# Mutating a minibinder against pyroglutamyl-peptidase I

The site on this pyroglutamyl-peptidase I, from the Terrabacteria group, posed a problem of mixed chemistry. Its strands offered greasy side chains, while the surrounding loops carried arginines, aspartates and small polar groups that are costly to bury without a partner. A 73-residue minibinder had to accommodate both.

Target: MAPGEREGRGGLWPTPLPLTGTKGKRHPGAAGEREGWEGPEIWNTGSMKILVTAFDAFGGESINPTERALQQLPDRIGDAELIKLVIPTKFGESLRRAIEAAEGSAVDAIVCLGQAGGRAHITPERVAINVMDADIPDNAGYQPVDVPVVEGGPAAYFSTLLVKEMVAAMEDSPARLSNTAGTFVCNQLLYGLLHHFAATRVRAGFVHVPFITEQEKTDKPMMELAEIVEGIKRALWAVQAS

Starting binder: MRLAEFTPEQNAVFQEILSAGIDEARREGNDEAVEQLEQYKAAGLKSPKALADVGDVADDFDLDDVDLTRLFR

Structure prediction before any mutation:
Amino acid sequence: MAPGEREGRGGLWPTPLPLTGTKGKRHPGAAGEREGWEGPEIWNTGSMKILVTAFDAFGGESINPTERALQQLPDRIGDAELIKLVIPTKFGESLRRAIEAAEGSAVDAIVCLGQAGGRAHITPERVAINVMDADIPDNAGYQPVDVPVVEGGPAAYFSTLLVKEMVAAMEDSPARLSNTAGTFVCNQLLYGLLHHFAATRVRAGFVHVPFITEQEKTDKPMMELAEIVEGIKRALWAVQAS
Amino acid sequence: MRLAEFTPEQNAVFQEILSAGIDEARREGNDEAVEQLEQYKAAGLKSPKALADVGDVADDFDLDDVDLTRLFR
């Protein structure tokens, strides 16, 4: 468990972070504060649906640990059905594909997975920021520098998943909260999802994972794939329980 | 294409966040973290990219007192 996690609530982006509790409300057309709300469909007797995305390999790598992890996730966690999607490591396209899948299945939450080589922990991301600034090109050859994700949009969005609870659920794994998702495709995807779903009850977040041992990055931290899969399952349990 | 801008109040809070991180790093004897945070403090909050840069330092050095959510309260 990561000690010393600072209070991210109470202070809000212009509205309280949710933490689920009080999802961002200060948005034009903010209708999602919510809810144990009431409505004809609040008693959906079907399962909760979580879209889980992974990325294809990029940056000269032959594998992406998130694609491998996705393949090993079960079809359900608790009462939640997992809808799995591998998306291309391409600015814009990754977001379009994720939105299409999330809307097409009417999911309740989106958990995106990506690789952050060099990290030693599984890291749920606290925040996405309104900039694309890529050190390498994406898989379509696009390499933006200081380009906003959404022109005119806010500087940042906070995850609407309970990221502290996700970290706590991974108590047997190396896990901690991250304060930056970077400025590459992963950040653009997270910002774009949070922006697109801001006025809805759909929750979104991002989890970065280290290199896996079969990538043989012997001068960098690595985790066994099975340990990453177990951590992600526990994080997803926290998402479905909230 | 214009990046998002920050208010003077947000710039002031950014300075407070970095001061808190510098104090934490000093208590831990982490001179490298102090140096990096002082550089970002001097540069100021000019664009959203500064959030990623400071977030990287907080993550690299495990600095709990660098709490960027304060910028948006």
């Amino acid at each position: 468990m990561a000690p010393g996690e600072r209070e991210g609530r109470g202070g809000l982006w212009p509205t309280p972070l949710p933490l689920t509790g009080t999802k961002g409300k200060r948005h034009p057309g903010a209708a999602g504060e919510r809810e144990g709300w009431e409505g004809p469909e609040i008693w959906n007797t079907g399962s909760m649906k979580i879209l889980v995305t992974a990325f294809d390999a990029f940056g000269g790598e032959s594998i992406n640990p998130t694609e491998r992890a996705l393949q090993q996730l079960p079809d359900r966690i608790g009462d939640a059905e997992l809808i799995k999607l591998v998306i291309p490591t391409k600015f814009g396209e990754s977001l379009r594909r994720a939105i299409e899948a999330a809307e097409g299945s009417a999911v309740d939450a989106i958990v995106c997975l990506g690789q952050a080589g060099g990290r030693a922990h599984i890291t749920p991301e606290r925040v996405a920021i309104n900039v694309m600034d890529a050190d390498i090109p994406d898989n379509a050859g696009y390499q933006p520098v200081d380009v906003p994700v959404v022109e005119g949009g806010p500087a940042a969005y906070f995850s609407t998943l309970l990221v502290k609870e996700m970290v706590a659920a991974m108590e047997d794994s190396p896990a901690r909260l991250s304060n930056t998702a970077g400025t590459f495709v992963c950040n653009q995807l997270l910002y774009g999802l949070l922006h697109h779903f801001a006025a809805t009850r759909v929750r979104a977040g991002f989890v970065h994972v280290p290199f896996i041992t079969e990538q043989e990055k012997t001068d960098k931290p690595m985790m066994e794939l099975a340990e990453i899969v177990e951590g992600i399952k526990r994080a997803l349990w926290a998402v479905q329980a909230s | 294409m214009r990046l998002a801008e920050f208010t003077p109040e947000q710039n002031a809070v950014f300075q407070e966040i970095l001061s808190a991180g510098i104090d934490e790093a000093r208590r831990e004897g982490n001179d490298e973290a102090v140096e990096q945070l002082e550089q970002y403090k001097a540069a100021g909050l000019k664009s959203p990219k500064a959030l990623a840069d400071v977030g990287d330092v907080a993550d690299d050095f495990d600095l709990d007192d660098v709490d960027l959510t304060r910028l948006f309260r």

All structures and outcomes here reflect a computational prediction of the interface, and none was measured in a laboratory. Each candidate was made from the running best and compared with it. Mutated residues belong to the binder, and the partners they touched belong to the target.

## 1. M1L, G55A, F72L

Met1 rested on target Pro148, Gly55 in helix 3 grazed Asn179 and Thr180, and Phe72 in helix 4 lay against Ala156 and Phe158. The model suggested that the mutations greatly loosened binding. No reliable placement emerged, so the cause could not be traced to any one of them.

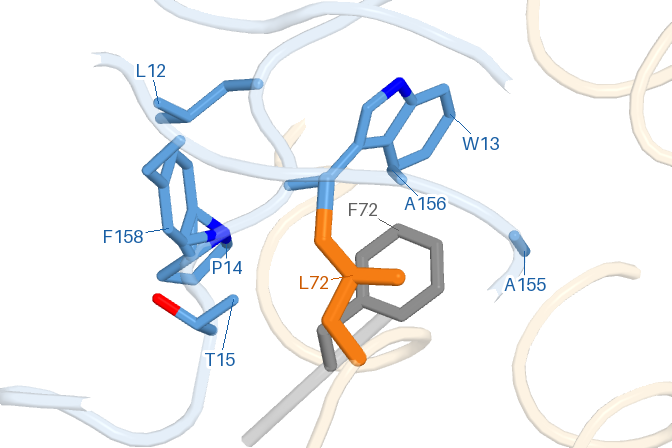
F72L near target Ala155, Ala156 and Phe158, with the old side chain gray, the new one orange and target residues blue. Each close-up shows one of several predicted models, with close polar atoms joined by dashes; a bond that most other predictions lack is treated as absent in the text.

## 2. L3V, V66Y, R73L

All were loop positions: Leu3 contacted target Val131, Asp146 and Pro148, Val66 brushed Asn179, and Arg73 had no regular partner. With these mutations, predicted binding was roughly maintained, and the running best stayed. None of the new side chains held a contact, but the binder shifted, bringing its Leu68 onto Asn179 and Phe72 onto Val127. These gains may have offset the losses.

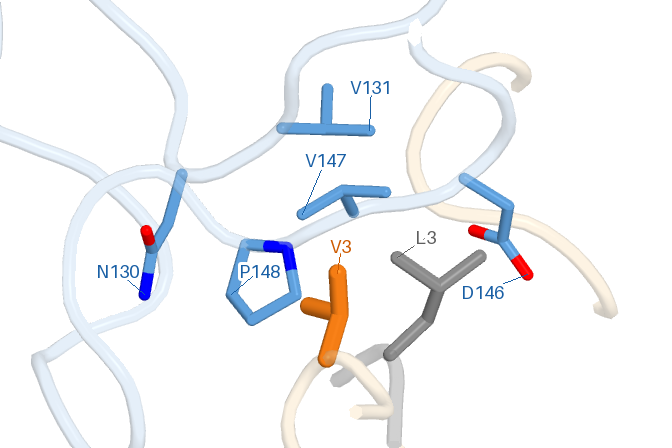
L3V beside target Val131, Asp146 and Pro148.

## 3. R2F, D65A

Loop residue Arg2 skimmed target Pro148 and Glu151, while Asp65 had no lasting contact. The variant was predicted to bind less tightly than the running best. Phe2 settled against both residues, but binder Asp59 lost a backbone hydrogen bond with Arg176, which perhaps outweighed the added packing.

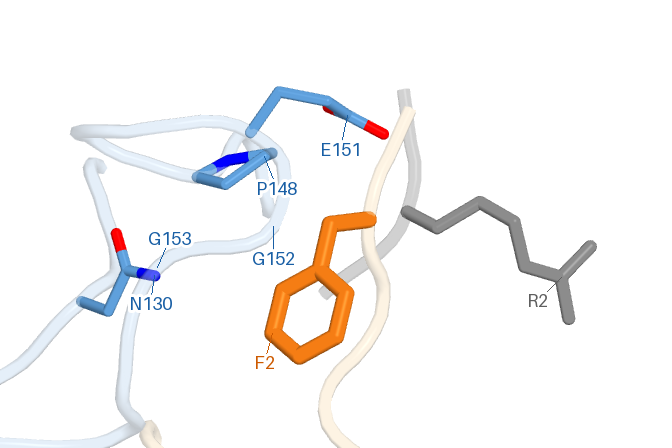
R2F beside target Pro148 and Glu151.

## 4. L3I, E24D, F72L

Leu3 lay on the target's Val131 patch and Phe72 on Ala156 and Phe158, while Glu24 in helix 1 had no partner. The mutations made the binder far less potent in the prediction, with no dependable pose. F72L had now featured in both such collapses, suggesting that the aromatic ring mattered, though it was never tested alone.

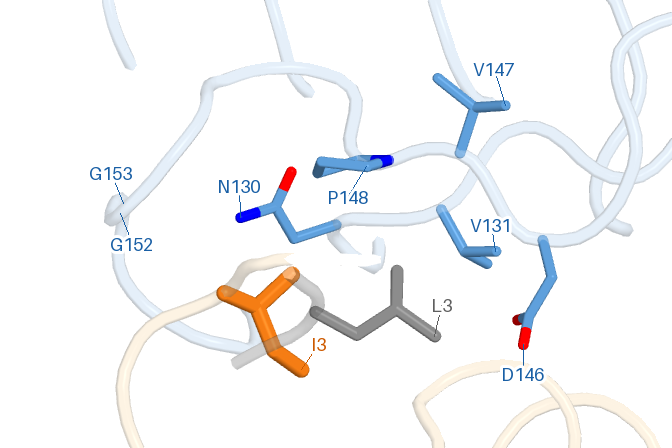
L3I near target Val131, Asp146 and Pro148.

## 5. F6W, G55V

Loop residue Phe6 touched target Ala155, and Gly55 sat just off Asn179 and Thr180. The variant was modeled as a much worse binder and could not be placed with confidence. Both side chains grew, and branched valine may have crowded the space between helix 3 and the target loop.

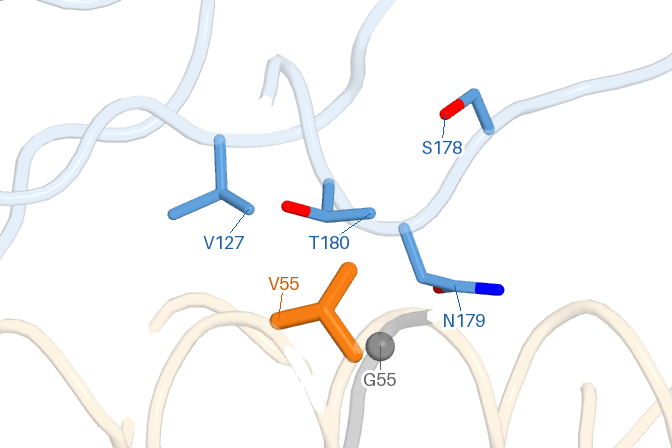
G55V near target Asn179 and Thr180, with the variant laid onto the earlier pose.

## 6. L3D, N11K, P48L

Leu3 met target Val131, Asp146 and Pro148, Asn11 in helix 1 had no partner, and Pro48 in helix 3 touched Val131. The modeled complex suggested tighter binding, and this candidate became the running best.

Leu48 spread across Asn130, Val131 and Ala155, while Asp3 and Lys11 made no lasting contact. The binder shifted, lifting its Ala4 and Phe6 off Ala155 and breaking its Lys49 salt bridge to Asp133. Leucine's longer nonpolar reach plausibly replaced the packing supplied by the N-terminal loop.

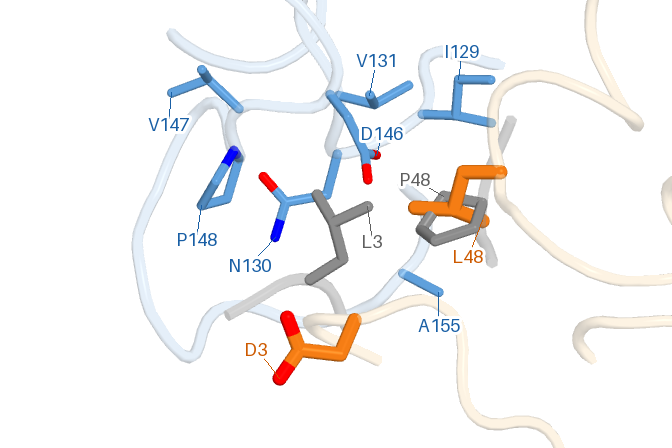
P48L and L3D around target Asn130, Val131, Asp146 and Ala155.

## 7. G55A, D62K

Gly55 only grazed target Asn179 and Thr180, and loop residue Asp62 formed a salt bridge with Arg176. With both mutations applied, binding was presumably enhanced, and both were carried forward.

Ala55 now pressed on Asn179 and Thr180. Lys62 lay against Arg176 despite their like charges, and binder Asp67 lost a salt bridge to Arg126. A methyl group that filled a gap and steadied the helix was the likelier benefit, which would also mean G55A was not the main problem in candidate 1.

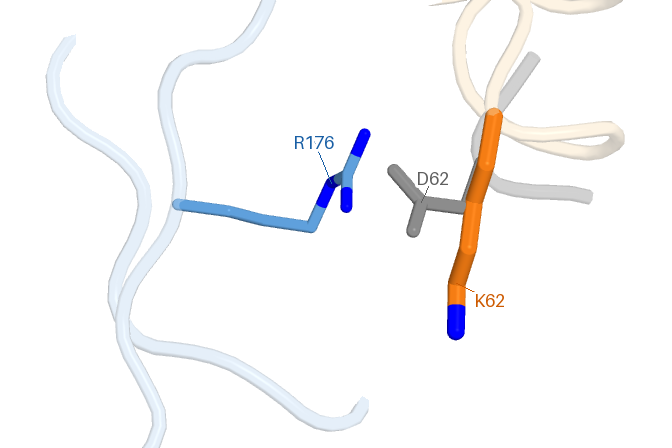
D62K beside target Arg176.

## 8. A55V, D59M

In helix 3, Ala55 rested on target Asn179 and Thr180, while Asp59 touched Ser178 and hydrogen-bonded to Asn179, including its backbone. The variant was predicted to bind far less tightly and had no credible pose. Methionine could not reproduce the carboxylate's hydrogen bonds, and valine may again have been too bulky.

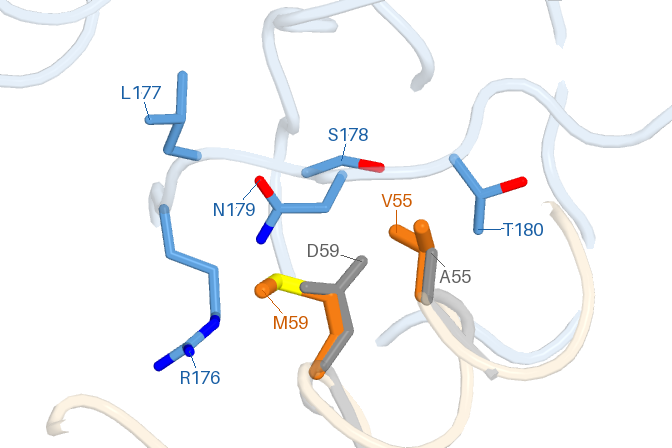
D59M and A55V near target Ser178, Asn179 and Thr180, with the variant laid onto the earlier pose.

## 9. A52M, L68I, F72L

Ala52 in helix 3 skimmed target Ile129, Thr180 and Thr183. Leu68 rested on Asn179, and Phe72 covered Val127, Ile129, Ala156 and Phe158. These mutations lowered predicted potency.

Met52 reached Ile129 and Thr180, and Leu72 kept the ring's partners, but Ile68 scarcely met Asn179. The binder shifted, pulling its Leu48 off Asn130 and Val131, costing Asp59 its bond to the Asn179 backbone, and bringing Arg73 near the like-charged Arg126. Methionine may have wedged helix 3 away.

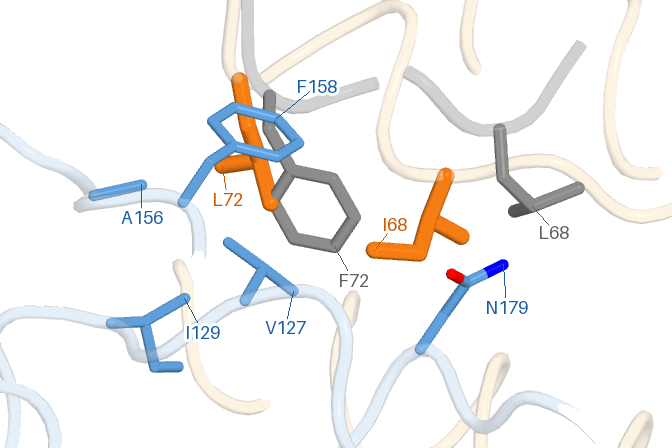
F72L and L68I near target Val127, Ile129, Phe158 and Asn179.

## 10. D56A, A58L, L68P

In helix 3, Asp56 lay on target Thr180 and Ala58 had no partner, while Leu68 in helix 4 touched Asn179. The variant was a better binder in the prediction and became the running best.

Ala56 only brushed Thr180, Leu58 made no contact, and Pro68 stayed on Asn179. Arg126 gained a salt bridge from binder Asp67 and a hydrogen bond from Thr69. Proline, which suits a helix start, may have held these neighbors in position, though its contribution was not isolated.

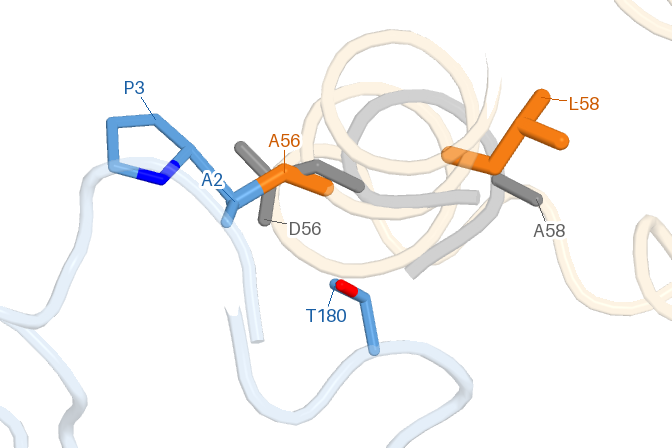
D56A and A58L, with target Thr180, Ala2 and Pro3.

## 11. R2K, K62M

Arg2 grazed target Asp146, and Lys62 lay along Arg176. The model suggested no real change in binding, so neither mutation was kept. Both new residues retained those contacts, implying that position 62 offered Arg176 mainly an aliphatic surface and needed no particular charge.

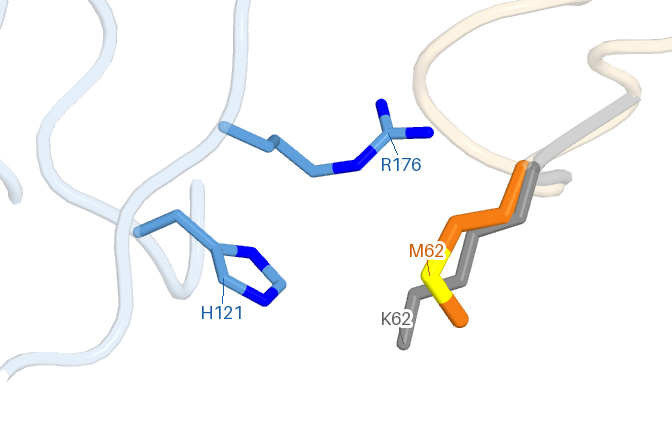
K62M beside target His121 and Arg176.

## 12. D67Q, F72I

Loop residue Asp67 paired with target Arg126, and Phe72 covered Val127, Ile129, Ala155, Ala156 and Phe158. With these mutations, binding was presumably much reduced, and no trustworthy pose remained. Losing the charge and the broad ring together probably unmoored this end of the binder.

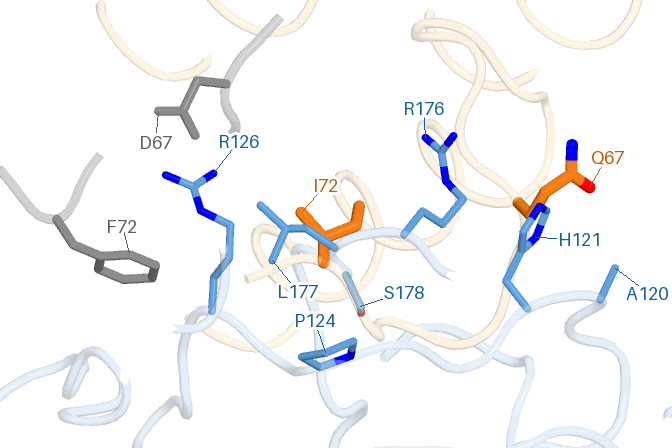
F72I and D67Q, with target Arg126 and Arg176 and the variant laid onto the earlier pose.

## 13. M1Y, A52L

Met1 brushed target Asn130 and Asp146, and Ala52 sat just off Ile129, Thr180 and Thr183. The variant was predicted to bind much less tightly, with its placement uncertain. As with methionine earlier, position 52 may have lacked room for a larger side chain.

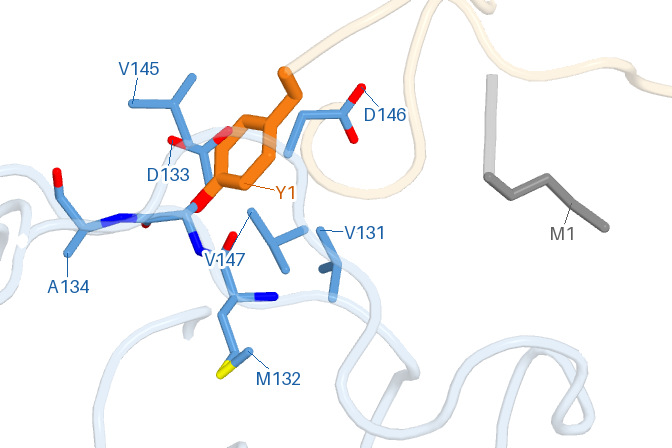
M1Y near target Val131, Asp133 and Asp146, with the variant laid onto the earlier pose.

## 14. L48F, D59Y, D64Y

Leu48 contacted target Asn130 and Val131, Asp59 hydrogen-bonded to Asn179, and loop residue Asp64 formed a salt bridge with Arg176. The mutations sharply cut predicted potency.

In a shifted pose, Phe48 touched Val131 and Ala155, and Tyr64 lay on Arg176. Tyr59 left Asn179 for Arg119, Ala120 and His121, and binder Asp67 lost Arg126. The new aromatic contacts apparently could not replace the carboxylates' pairings.

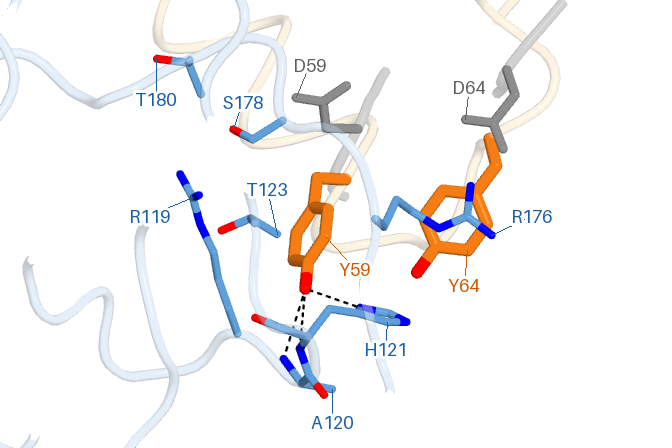
D59Y and D64Y near target Arg119, Ala120, His121 and Arg176.

## 15. P68G, F72Y

Pro68 rested on target Asn179, and Phe72 occupied the nonpolar patch around Phe158. The variant was modeled as a far worse binder. It adopted a different pose, in which neither new residue held a contact. Glycine may have loosened helix 4, and tyrosine's hydroxyl may have suited the greasy patch poorly.

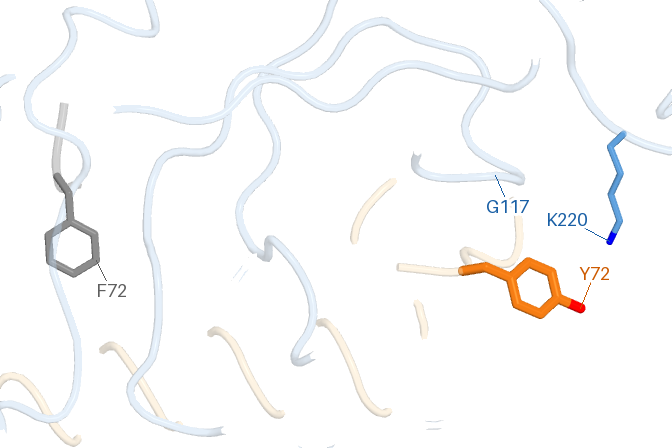
F72Y with target Gly117 and Lys220, the old binder laid onto the new pose.

## 16. D64I, F72M

Asp64 paired with target Arg176, and Phe72 spanned the patch from Val127 to Phe158. The modeled complex suggested much looser binding. Ile64 found no partner, and Met72 kept Val127, Ile129 and Ala156 but missed Ala155 and Phe158. The binder shifted and also lost its polar links to Arg126, suggesting that these neighboring contacts supported one another.

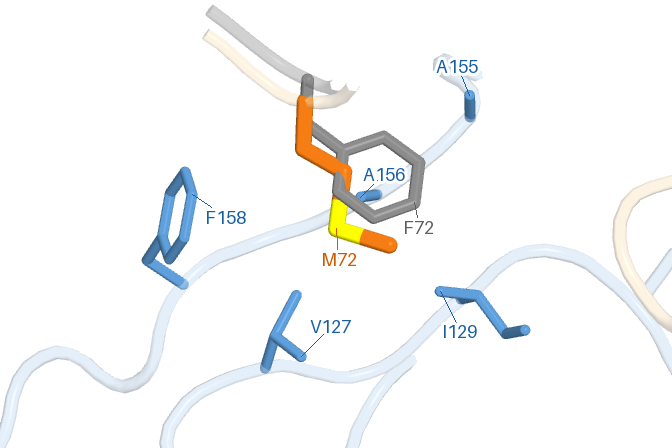
F72M among target Val127, Ile129, Ala156 and Phe158.

## 17. D3F, K49Y, T69A

Asp3 had no partner, and Lys49 in helix 3 lay against target Asp133 and Thr183. Thr69 in helix 4 hydrogen-bonded to Arg126 and touched Val127 and Phe158. With these mutations, predicted binding was greatly reduced.

Phe3 skimmed Asn130 and Asp146, Tyr49 moved to Ile129, and Ala69 kept only Phe158. As the binder shifted, its Asp67 lost Arg126, Ala55 left Thr180 and Phe72 left Ile129. Removing threonine's hydroxyl plausibly contributed, as might the bulkier residue 49.

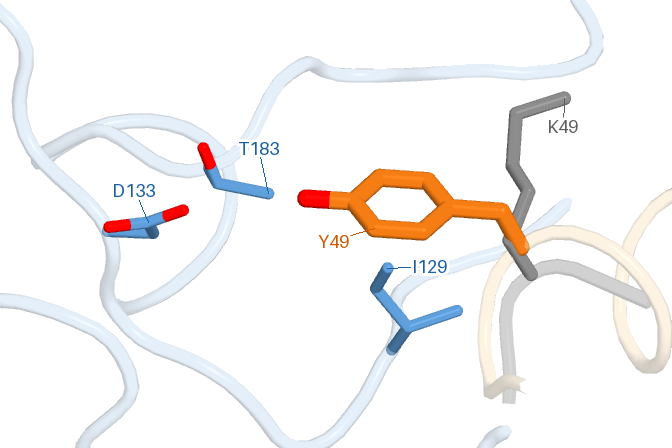
K49Y near target Ile129, Asp133 and Thr183, with the old binder laid onto the new pose.

## 18. A52L, D60L, P68Y

Ala52 grazed target Ile129, Thr180 and Thr183, Asp60 in helix 3 had no partner, and Pro68 touched Asn179. The variant was predicted to bind far less tightly, and no convincing pose formed. Crowding at position 52 was again a suspect, alongside the loss of proline's rigidity.

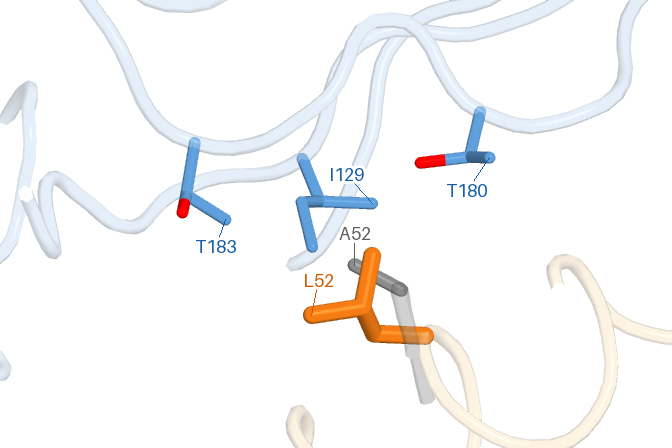
A52L near target Ile129, Thr180 and Thr183.

## The best design and what the target wanted

Candidate 10 was the best overall, carrying L3D, N11K, P48L, G55A, D56A, A58L, D62K and L68P. It was predicted to bind far better than the start, with a confidently modeled interface.

Final binder: MRDAEFTPEQKAVFQEILSAGIDEARREGNDEAVEQLEQYKAAGLKSLKALADVAAVLDDFKLDDVDPTRLFR

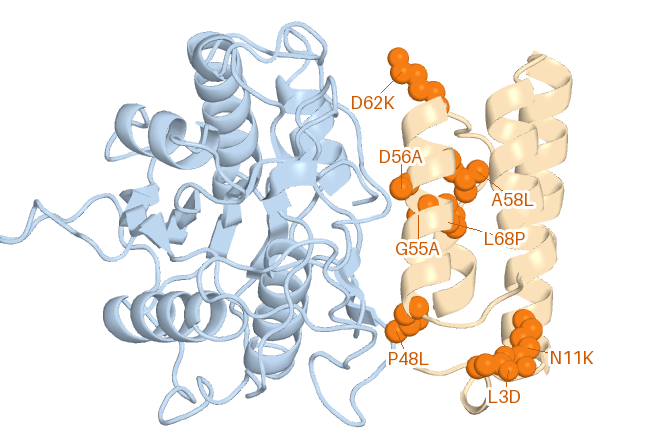
The final complex, with the target pale blue, the binder pale orange and the side chains that differ from the start as orange spheres.

The predictions favored an interface carried by binder helices 3 and 4 and the loop between them. Its nonpolar anchors were Phe72 on the target patch around Phe158 and Leu48 on Asn130 and Val131, with neighboring Lys49 against Asp133 and Thr183. Alanine suited the close approaches at binder positions 52 and 55, and proline suited 68.

The polar loops were best met by carboxylates: binder Asp59 for target Asn179, Asp64 for Arg176 and Asp67 for Arg126, aided by the Thr69 hydroxyl. Position 62 accepted lysine or methionine, and the N-terminal loop's contacts appeared dispensable.

Although mutations always came in groups, the predictions argued against replacing Phe72, exceeding alanine's size at 52 or 55, or trading the paired aspartates for uncharged side chains.